Nanobody variants against a DUF1488 domain-containing protein

The target is a DUF1488 domain-containing protein from Alphaproteobacteria.

Target sequence: MIEFPNHSRSYDRTRRAVRFWGYDSAMEASFFIDEGALRRIQPDAPPDESGFLTAFDSNRDRICAAAARLYVRGSRGSYDLVAANF

Starting nanobody: EVQLVESGGGVVQPGRSLRLSCAASGFKLSYYDMHWVRQAPGKGLEWIGNINFLGSTKYNPSLKSLVTISRDDSTNTLYLQMNSLRAEDTAIYYCARSHNPGPLGDSGLDYIDSWGKGTLVTVSS

The predicted pose of the binder on its target:
Amino acid sequence: MIEFPNHSRSYDRTRRAVRFWGYDSAMEASFFIDEGALRRIQPDAPPDESGFLTAFDSNRDRICAAAARLYVRGSRGSYDLVAANF
Amino acid sequence: EVQLVESGGGVVQPGRSLRLSCAASGFKLSYYDMHWVRQAPGKGLEWIGNINFLGSTKYNPSLKSLVTISRDDSTNTLYLQMNSLRAEDTAIYYCARSHNPGPLGDSGLDYIDSWGKGTLVTVSS
Repeated sequence: MIEFPNHSRSYDRTRRAVRFWGYDSAMEASFFIDEGALRRIQPDAPPDESGFLTAFDSNRDRICAAAARLYVRGSRGSYDLVAANF
Repeated sequence: EVQLVESGGGVVQPGRSLRLSCAASGFKLSYYDMHWVRQAPGKGLEWIGNINFLGSTKYNPSLKSLVTISRDDSTNTLYLQMNSLRAEDTAIYYCARSHNPGPLGDSGLDYIDSWGKGTLVTVSS
């Protein structure tokens, strides 16, 4: 199953989303959670890069659980999490 | 509240070995890719190497035979072992945490989200 052992994340200014990584054995998949989803999860987060990263860090377990539900082995190298996923 | 504190620097004679430590708090080292970086006087930052979240290491090819990176997860401490020190190894040495996983032969410093304060190593007779 996909796991999230690396806790790194970064803000992607082009996508306006926070990127994080999951691992299914040796296979790496990228996940992007957009600002809309982060604002739904934590409505009081400041609407800037630092605020979105803090919102991600504070809600990591919930976000990773949603990412695991979206993941399909062999389907894609990257996935997008949006407000509807929460 | 993420903190990185390097120690073990000082004056050391050429040809000797030195081990630097980096005490981490506020996070577990095993959850991140961790790096050692140095800056010699009047020079830019030079990437030394990293240890990824799985424990695998990579090194700057020019330093590969002279350095070893390790970590002790029980004490949450990162180490840099340096051997056969030379005058050109005089620098401030930093430990750093990456916000990107992945192999970094030539680390983009834009990927570092936390820096230690640095520890000075002076190689001098």

Every structure here is a prediction, and every binding outcome is inferred from those predictions rather than measured.

With the starting nanobody as the reference, what does Y31S+P101T do? Predicted affinity falls. In the reference, binder Tyr31 in CDR1 lies against target His7 and shares a backbone hydrogen bond with it, while binder Pro101 in CDR3 touches target Asn6 and Trp21. The variant cannot be placed reliably. Small polar side chains probably stand in poorly for these rings, though either replacement could be responsible.

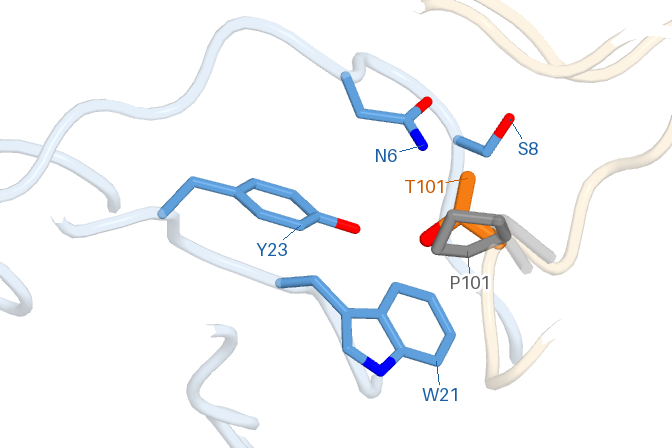
P101T is shown near target Asn6, Ser8, Trp21 and Tyr23, with the old side chain gray, the new one orange and target residues blue. In every panel, a dashed line is a polar contact in that particular model; the discussion ignores those that don't recur across predictions.

How does N100F, in CDR3, fare? It is computed to be unfavorable. Binder Asn100 rests against target Trp21, which might seem a natural partner for phenylalanine, yet no dependable binding mode emerges. The larger ring may not fit the loop as it stands.

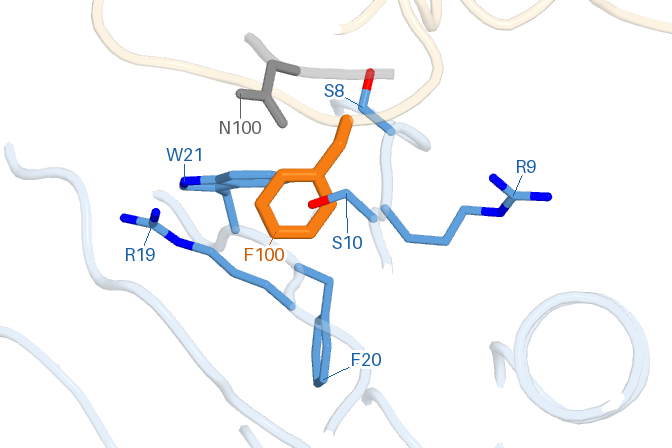
N100F is overlaid on the reference pose, near target Ser8, Arg9, Ser10, Arg19, Phe20 and Trp21.

What follows from Y32L+F53T? The pair is predicted to diminish binding. Binder Tyr32 in CDR1 contacts target His7 and Ser8, and binder Phe53 in CDR2 covers target Pro5, Asn6 and Tyr23. With both rings gone, the complex becomes uncertain. Lost packing surface is a likely cause, but the two effects cannot be separated.

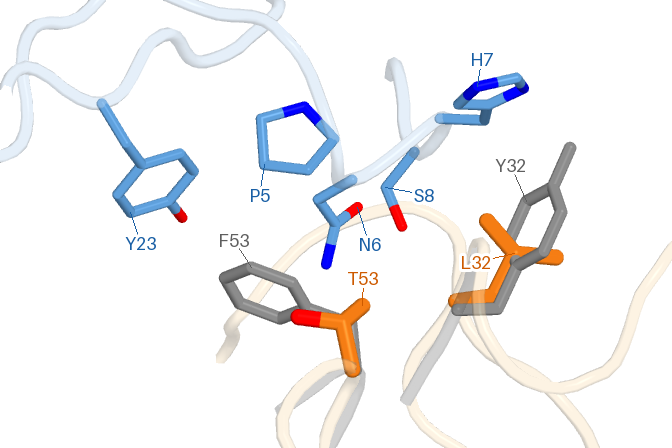
Y32L+F53T is overlaid on the reference pose, near target Pro5, Asn6, His7, Ser8 and Tyr23.

What about D33S+H99Y? Predicted affinity falls here too. Binder Asp33 in CDR1 only grazes target Asn6, whereas binder His99 in CDR3 touches target Ser10 and makes a backbone-to-backbone hydrogen bond with target Arg9. That makes position 99 the likelier culprit, although the variant's placement is too doubtful to confirm it.

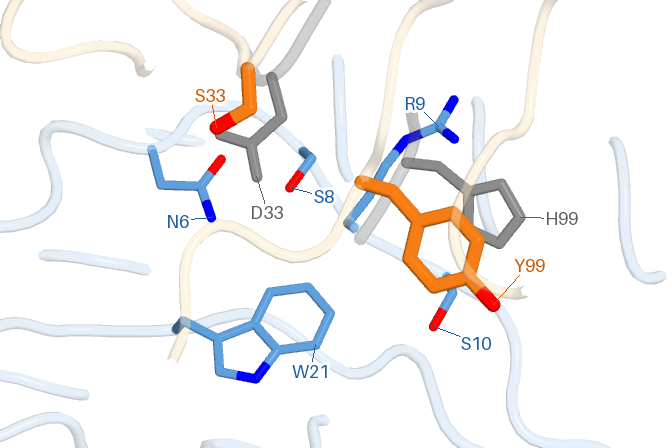
D33S+H99Y is shown with target Asn6, Ser8, Arg9, Ser10 and Trp21.

How does N100V compare with the reference? Predicted affinity rises, and this design becomes the reference. Like asparagine, valine sits against target Trp21, but its compact, nonpolar side chain probably suits the indole ring better. Neighboring contacts also shift: binder His99 gains a hydrogen bond to target Ser10 and loses its backbone bond with target Arg9, and binder Ser98 loses its backbone bond to target Ser8.

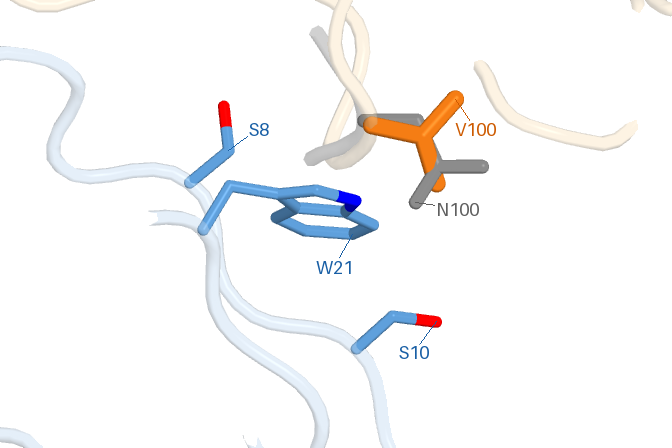
N100V is shown with target Ser8, Ser10 and Trp21.

What happens with H99G+V100Y? The combination is predicted to boost binding and is carried forward as the reference. Binder Gly99 gives up the hydrogen bond to target Ser10 but restores backbone pairing with target Arg9, while binder Tyr100 reaches target Arg19 as well as Trp21. Binder Ser98 regains its bond to target Ser8. Binder Asp113 forms a salt bridge with target Arg9, although binder Arg97 also comes near that positive charge. Glycine may let the two backbones settle together, but this design alone cannot divide the credit.

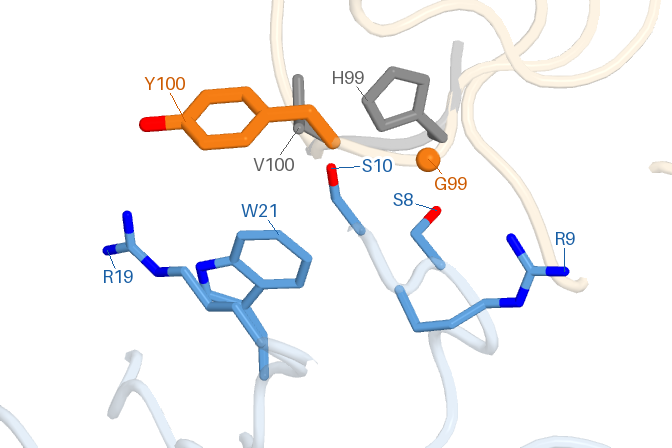
H99G+V100Y is shown with target Ser8, Arg9, Ser10, Arg19 and Trp21.

What does G99V do to this reference? Predicted affinity falls sharply. Valine touches target Ser10, but the backbone bond with target Arg9 disappears, along with the salt bridge from binder Asp113. A branched side chain plausibly holds the loop away from the target, and parting binder Arg97 from the like charge does not compensate.

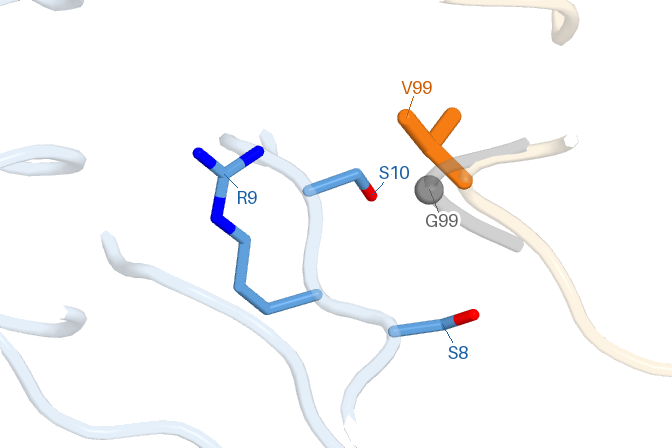
G99V is shown with target Ser8, Arg9 and Ser10.

And G99H, which restores the starting residue? It is computed to be strongly unfavorable. Histidine makes the same trade as valine, meeting target Ser10 while the backbone bond and salt bridge to target Arg9 are lost. Because binder Tyr100 stays, this comparison isolates position 99: beside that tyrosine, glycine is much preferred.

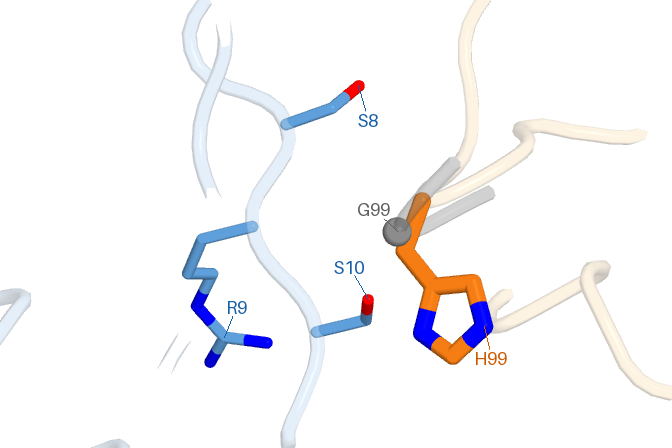
G99H is shown with target Ser8, Arg9 and Ser10.

Does L29V, in CDR1, make a difference? Predicted affinity is essentially unchanged, and the reference keeps Leu29. Neither side chain makes a lasting contact with the target, so a conservative hydrophobic replacement probably leaves the binding surface as it was.

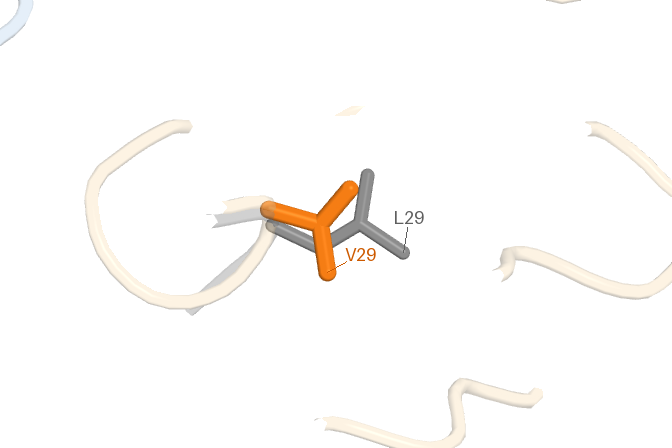
L29V is shown with no target residue close enough to draw.

What is the effect of G99I+Y100I? This design is predicted to diminish binding. Binder Ile99 contacts target Ser10 instead of pairing with target Arg9, and binder Ile100 keeps target Trp21 but no longer reaches target Arg19. The binder also loses its Ser98 hydrogen bond and Asp113 salt bridge. The resemblance to G99V suggests crowding at position 99, though both replacements may contribute.

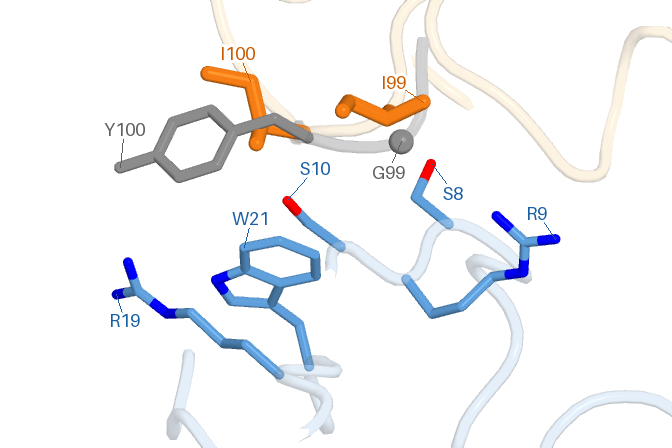
G99I+Y100I is shown with target Ser8, Arg9, Ser10, Arg19 and Trp21.

How does Y31D turn out? Predicted affinity falls steeply. Binder Tyr31 offers target His7 both packing and a backbone hydrogen bond, and with aspartate there is no trustworthy model of the complex. Aspartate could in principle make the same backbone bond, so the missing ring or the added charge is the likelier problem.

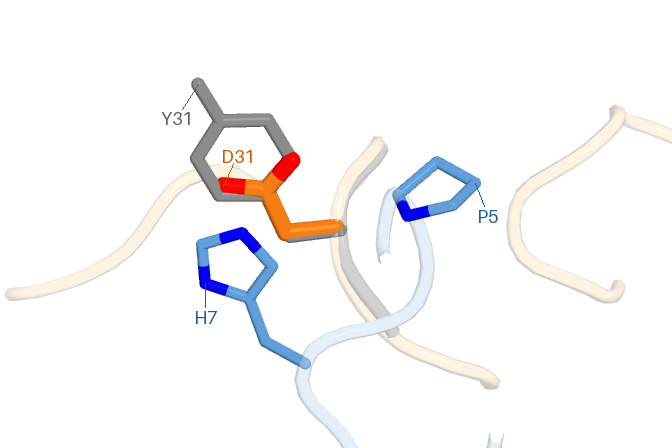
Y31D is overlaid on the reference pose, near target Pro5 and His7.

What if G99D+D113S moves a negative charge within CDR3? The move is computed to be unfavorable. Binder Asp99 takes over the salt bridge with target Arg9, while binder Ser113 makes no stable target contact. The backbone bond that glycine made is gone, which suggests that pairing the charge does not replace the full arrangement.

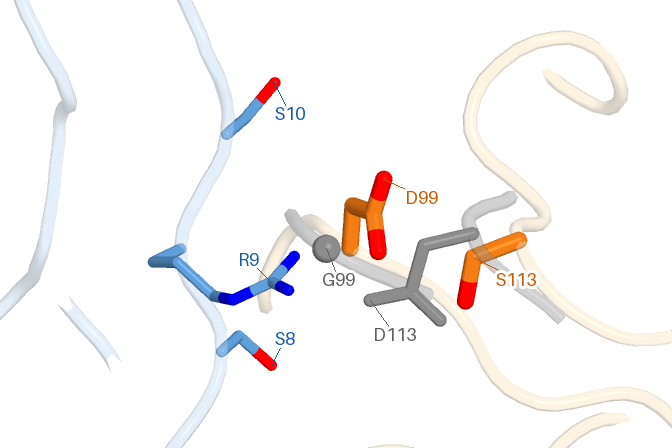
G99D+D113S is shown with target Ser8, Arg9 and Ser10.

Where does Y31G+G99Q lead? It is predicted to diminish binding greatly. Binder Gly31 keeps the backbone bond with target His7 but has no side chain to lay against it. Binder Gln99 touches target Ser8 and hydrogen bonds to it and to the backbone of target Arg9, replacing glycine's backbone pairing. Elsewhere, binder Asp33 loses a hydrogen bond to target Asn6, and binder Asp113 loses its salt bridge. The new polar contacts apparently cannot cover these losses.

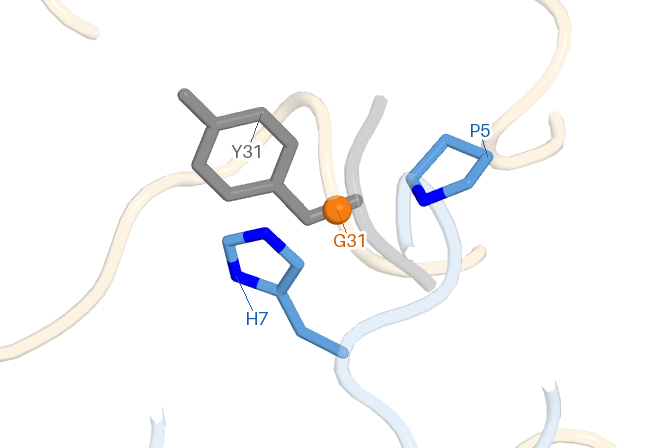
Y31G is shown with target Pro5 and His7.

What does G99Y do on its own? Predicted affinity falls by a wide margin. Where binder Gly99 pairs with the backbone of target Arg9, tyrosine leaves the nanobody without a convincing docked position. This fits the idea that close pairing leaves little room for a side chain.

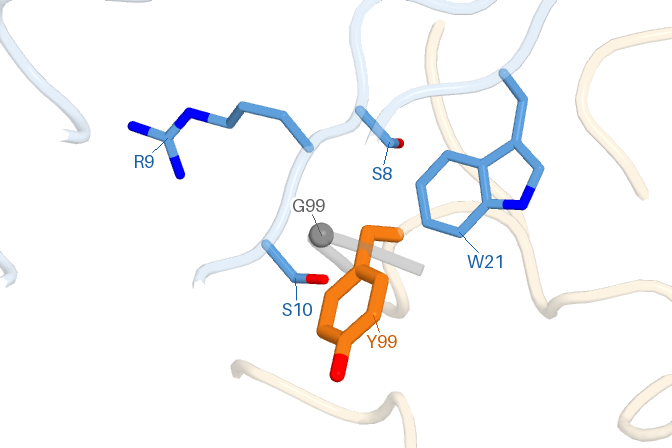
G99Y is shown with target Ser8, Arg9, Ser10 and Trp21.

How does Y31Q+P101V compare? It is computed to be highly unfavorable. The reference sets binder Tyr31 against target His7 and binder Pro101 against target Trp21, while the variant's contacts are too uncertain to read. As with Y31S+P101T, two rings go at once, so neither can be blamed alone.

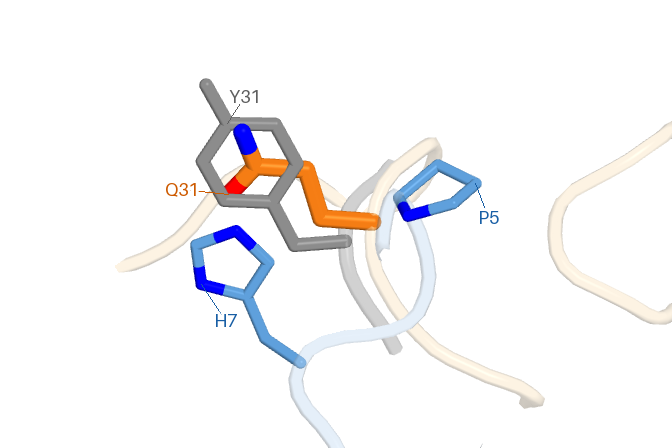
Y31Q is shown with target Pro5 and His7.

What comes of Y100P? The result is a large fall in predicted affinity. Binder Tyr100 spans target Arg19 and Trp21, and the proline variant yields no reliable complex. Since valine is accepted here, small size alone is an unlikely explanation. Proline's restricted backbone may instead distort the loop.

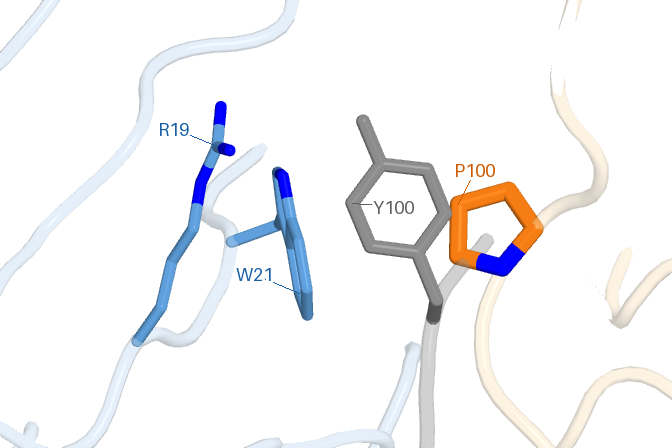
Y100P is overlaid on the reference pose, near target Arg19 and Trp21.

And P101L, one residue along? This replacement is predicted to diminish binding severely. Binder Pro101 lies against target Trp21, and although leucine is also nonpolar, the bound arrangement becomes unclear. Proline may supply a compact shape or a loop conformation that leucine cannot.

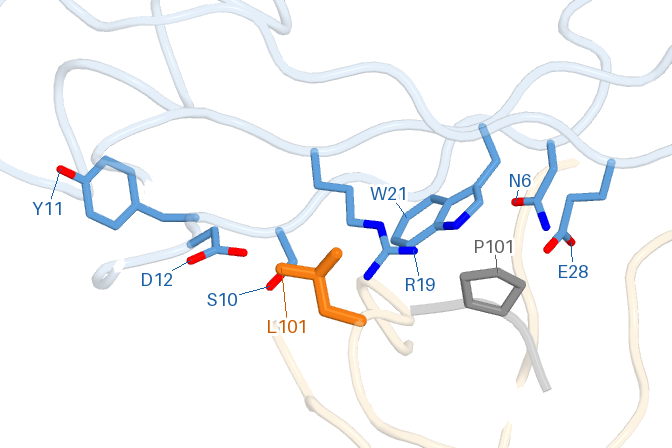
P101L is overlaid on the reference pose, with target residues including Asn6, Ser10, Arg19 and Trp21.

What does S98Q+G99T bring? Predicted affinity falls far below that of the reference. Binder Gln98 keeps the backbone hydrogen bond to target Ser8. Binder Thr99 bonds to target Ser8 and to the backbone of target Arg9, but the direct backbone-to-backbone pairing is lost, as is the bond from binder Asp33 to target Asn6. A shifted fit around position 99 is plausible, though the part played by Gln98 is unresolved.

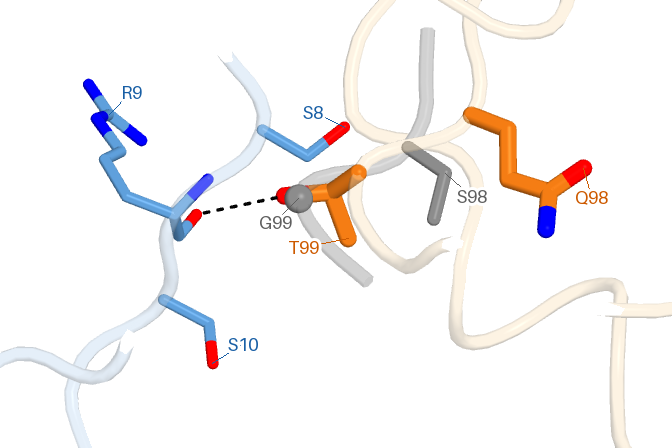
S98Q+G99T is shown with target Ser8, Arg9 and Ser10.

How does Y32W+Y100V fare? It is computed to be favorable and becomes the reference. Binder Trp32 keeps the contacts with target His7 and Ser8 and extends to target Arg9, while binder Val100 holds target Trp21 and lets go of target Arg19. The broader indole ring may cover this target loop better, and tryptophan often pairs well with arginine, but neither replacement is tested alone in this background.

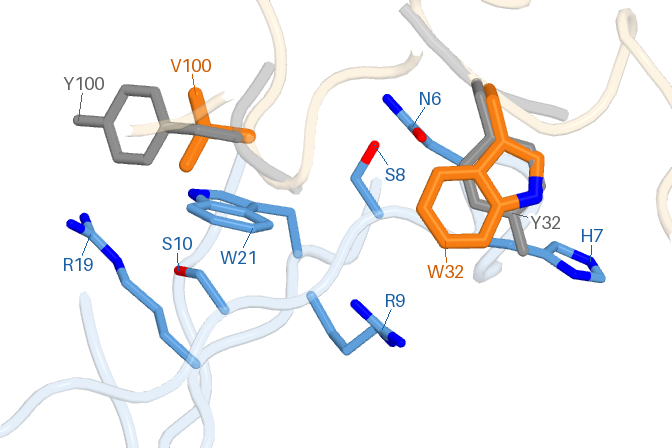
Y32W+Y100V is shown with target Asn6, His7, Ser8, Arg9, Ser10, Arg19 and Trp21.

This design is the best of the series. It differs from the start by Y32W+H99G+N100V, its interface is modelled with confidence, and its predicted binding is far stronger.

Final nanobody: EVQLVESGGGVVQPGRSLRLSCAASGFKLSYWDMHWVRQAPGKGLEWIGNINFLGSTKYNPSLKSLVTISRDDSTNTLYLQMNSLRAEDTAIYYCARSGVPGPLGDSGLDYIDSWGKGTLVTVSS

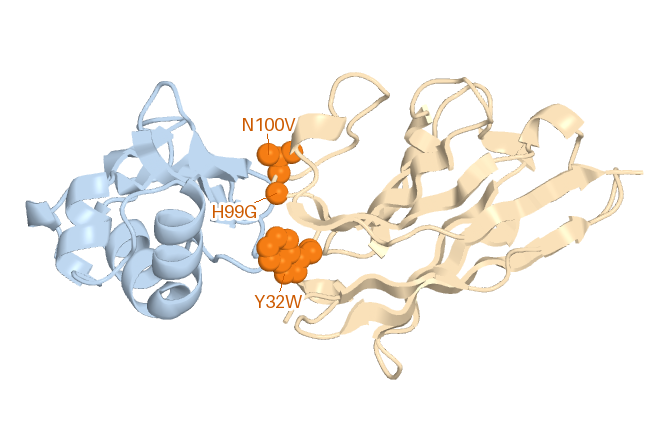
The whole final complex is shown with the target pale blue, the binder pale orange and the side chains that differ from the start as orange spheres.

The predictions favor a binder that fits closely along the target loop from Pro5 to Arg9 and covers target Trp21 and Tyr23 on a nearby strand. Aromatic side chains supply much of the packing: binder Tyr31 on target His7, binder Trp32 across target His7 to Arg9, and binder Phe53 on target Pro5, Asn6 and Tyr23. In CDR3, they favor glycine at 99 for backbone pairing with target Arg9, followed by valine or tyrosine at 100 and proline at 101 against target Trp21. Polar support comes from binder Asp33, the Ser98 backbone and Asp113, which meet target Asn6, Ser8 and Arg9, respectively.

The predictions disfavor every side chain tried in place of binder Gly99, even those that add hydrogen bonds or a salt bridge. They also argue against trading the binder's aromatic rings at 31, or at 32 and 53 together, for smaller groups, and against placing proline at 100 or removing it from 101. Phenylalanine at 100 is computed to be unfavorable too, at least beside binder His99.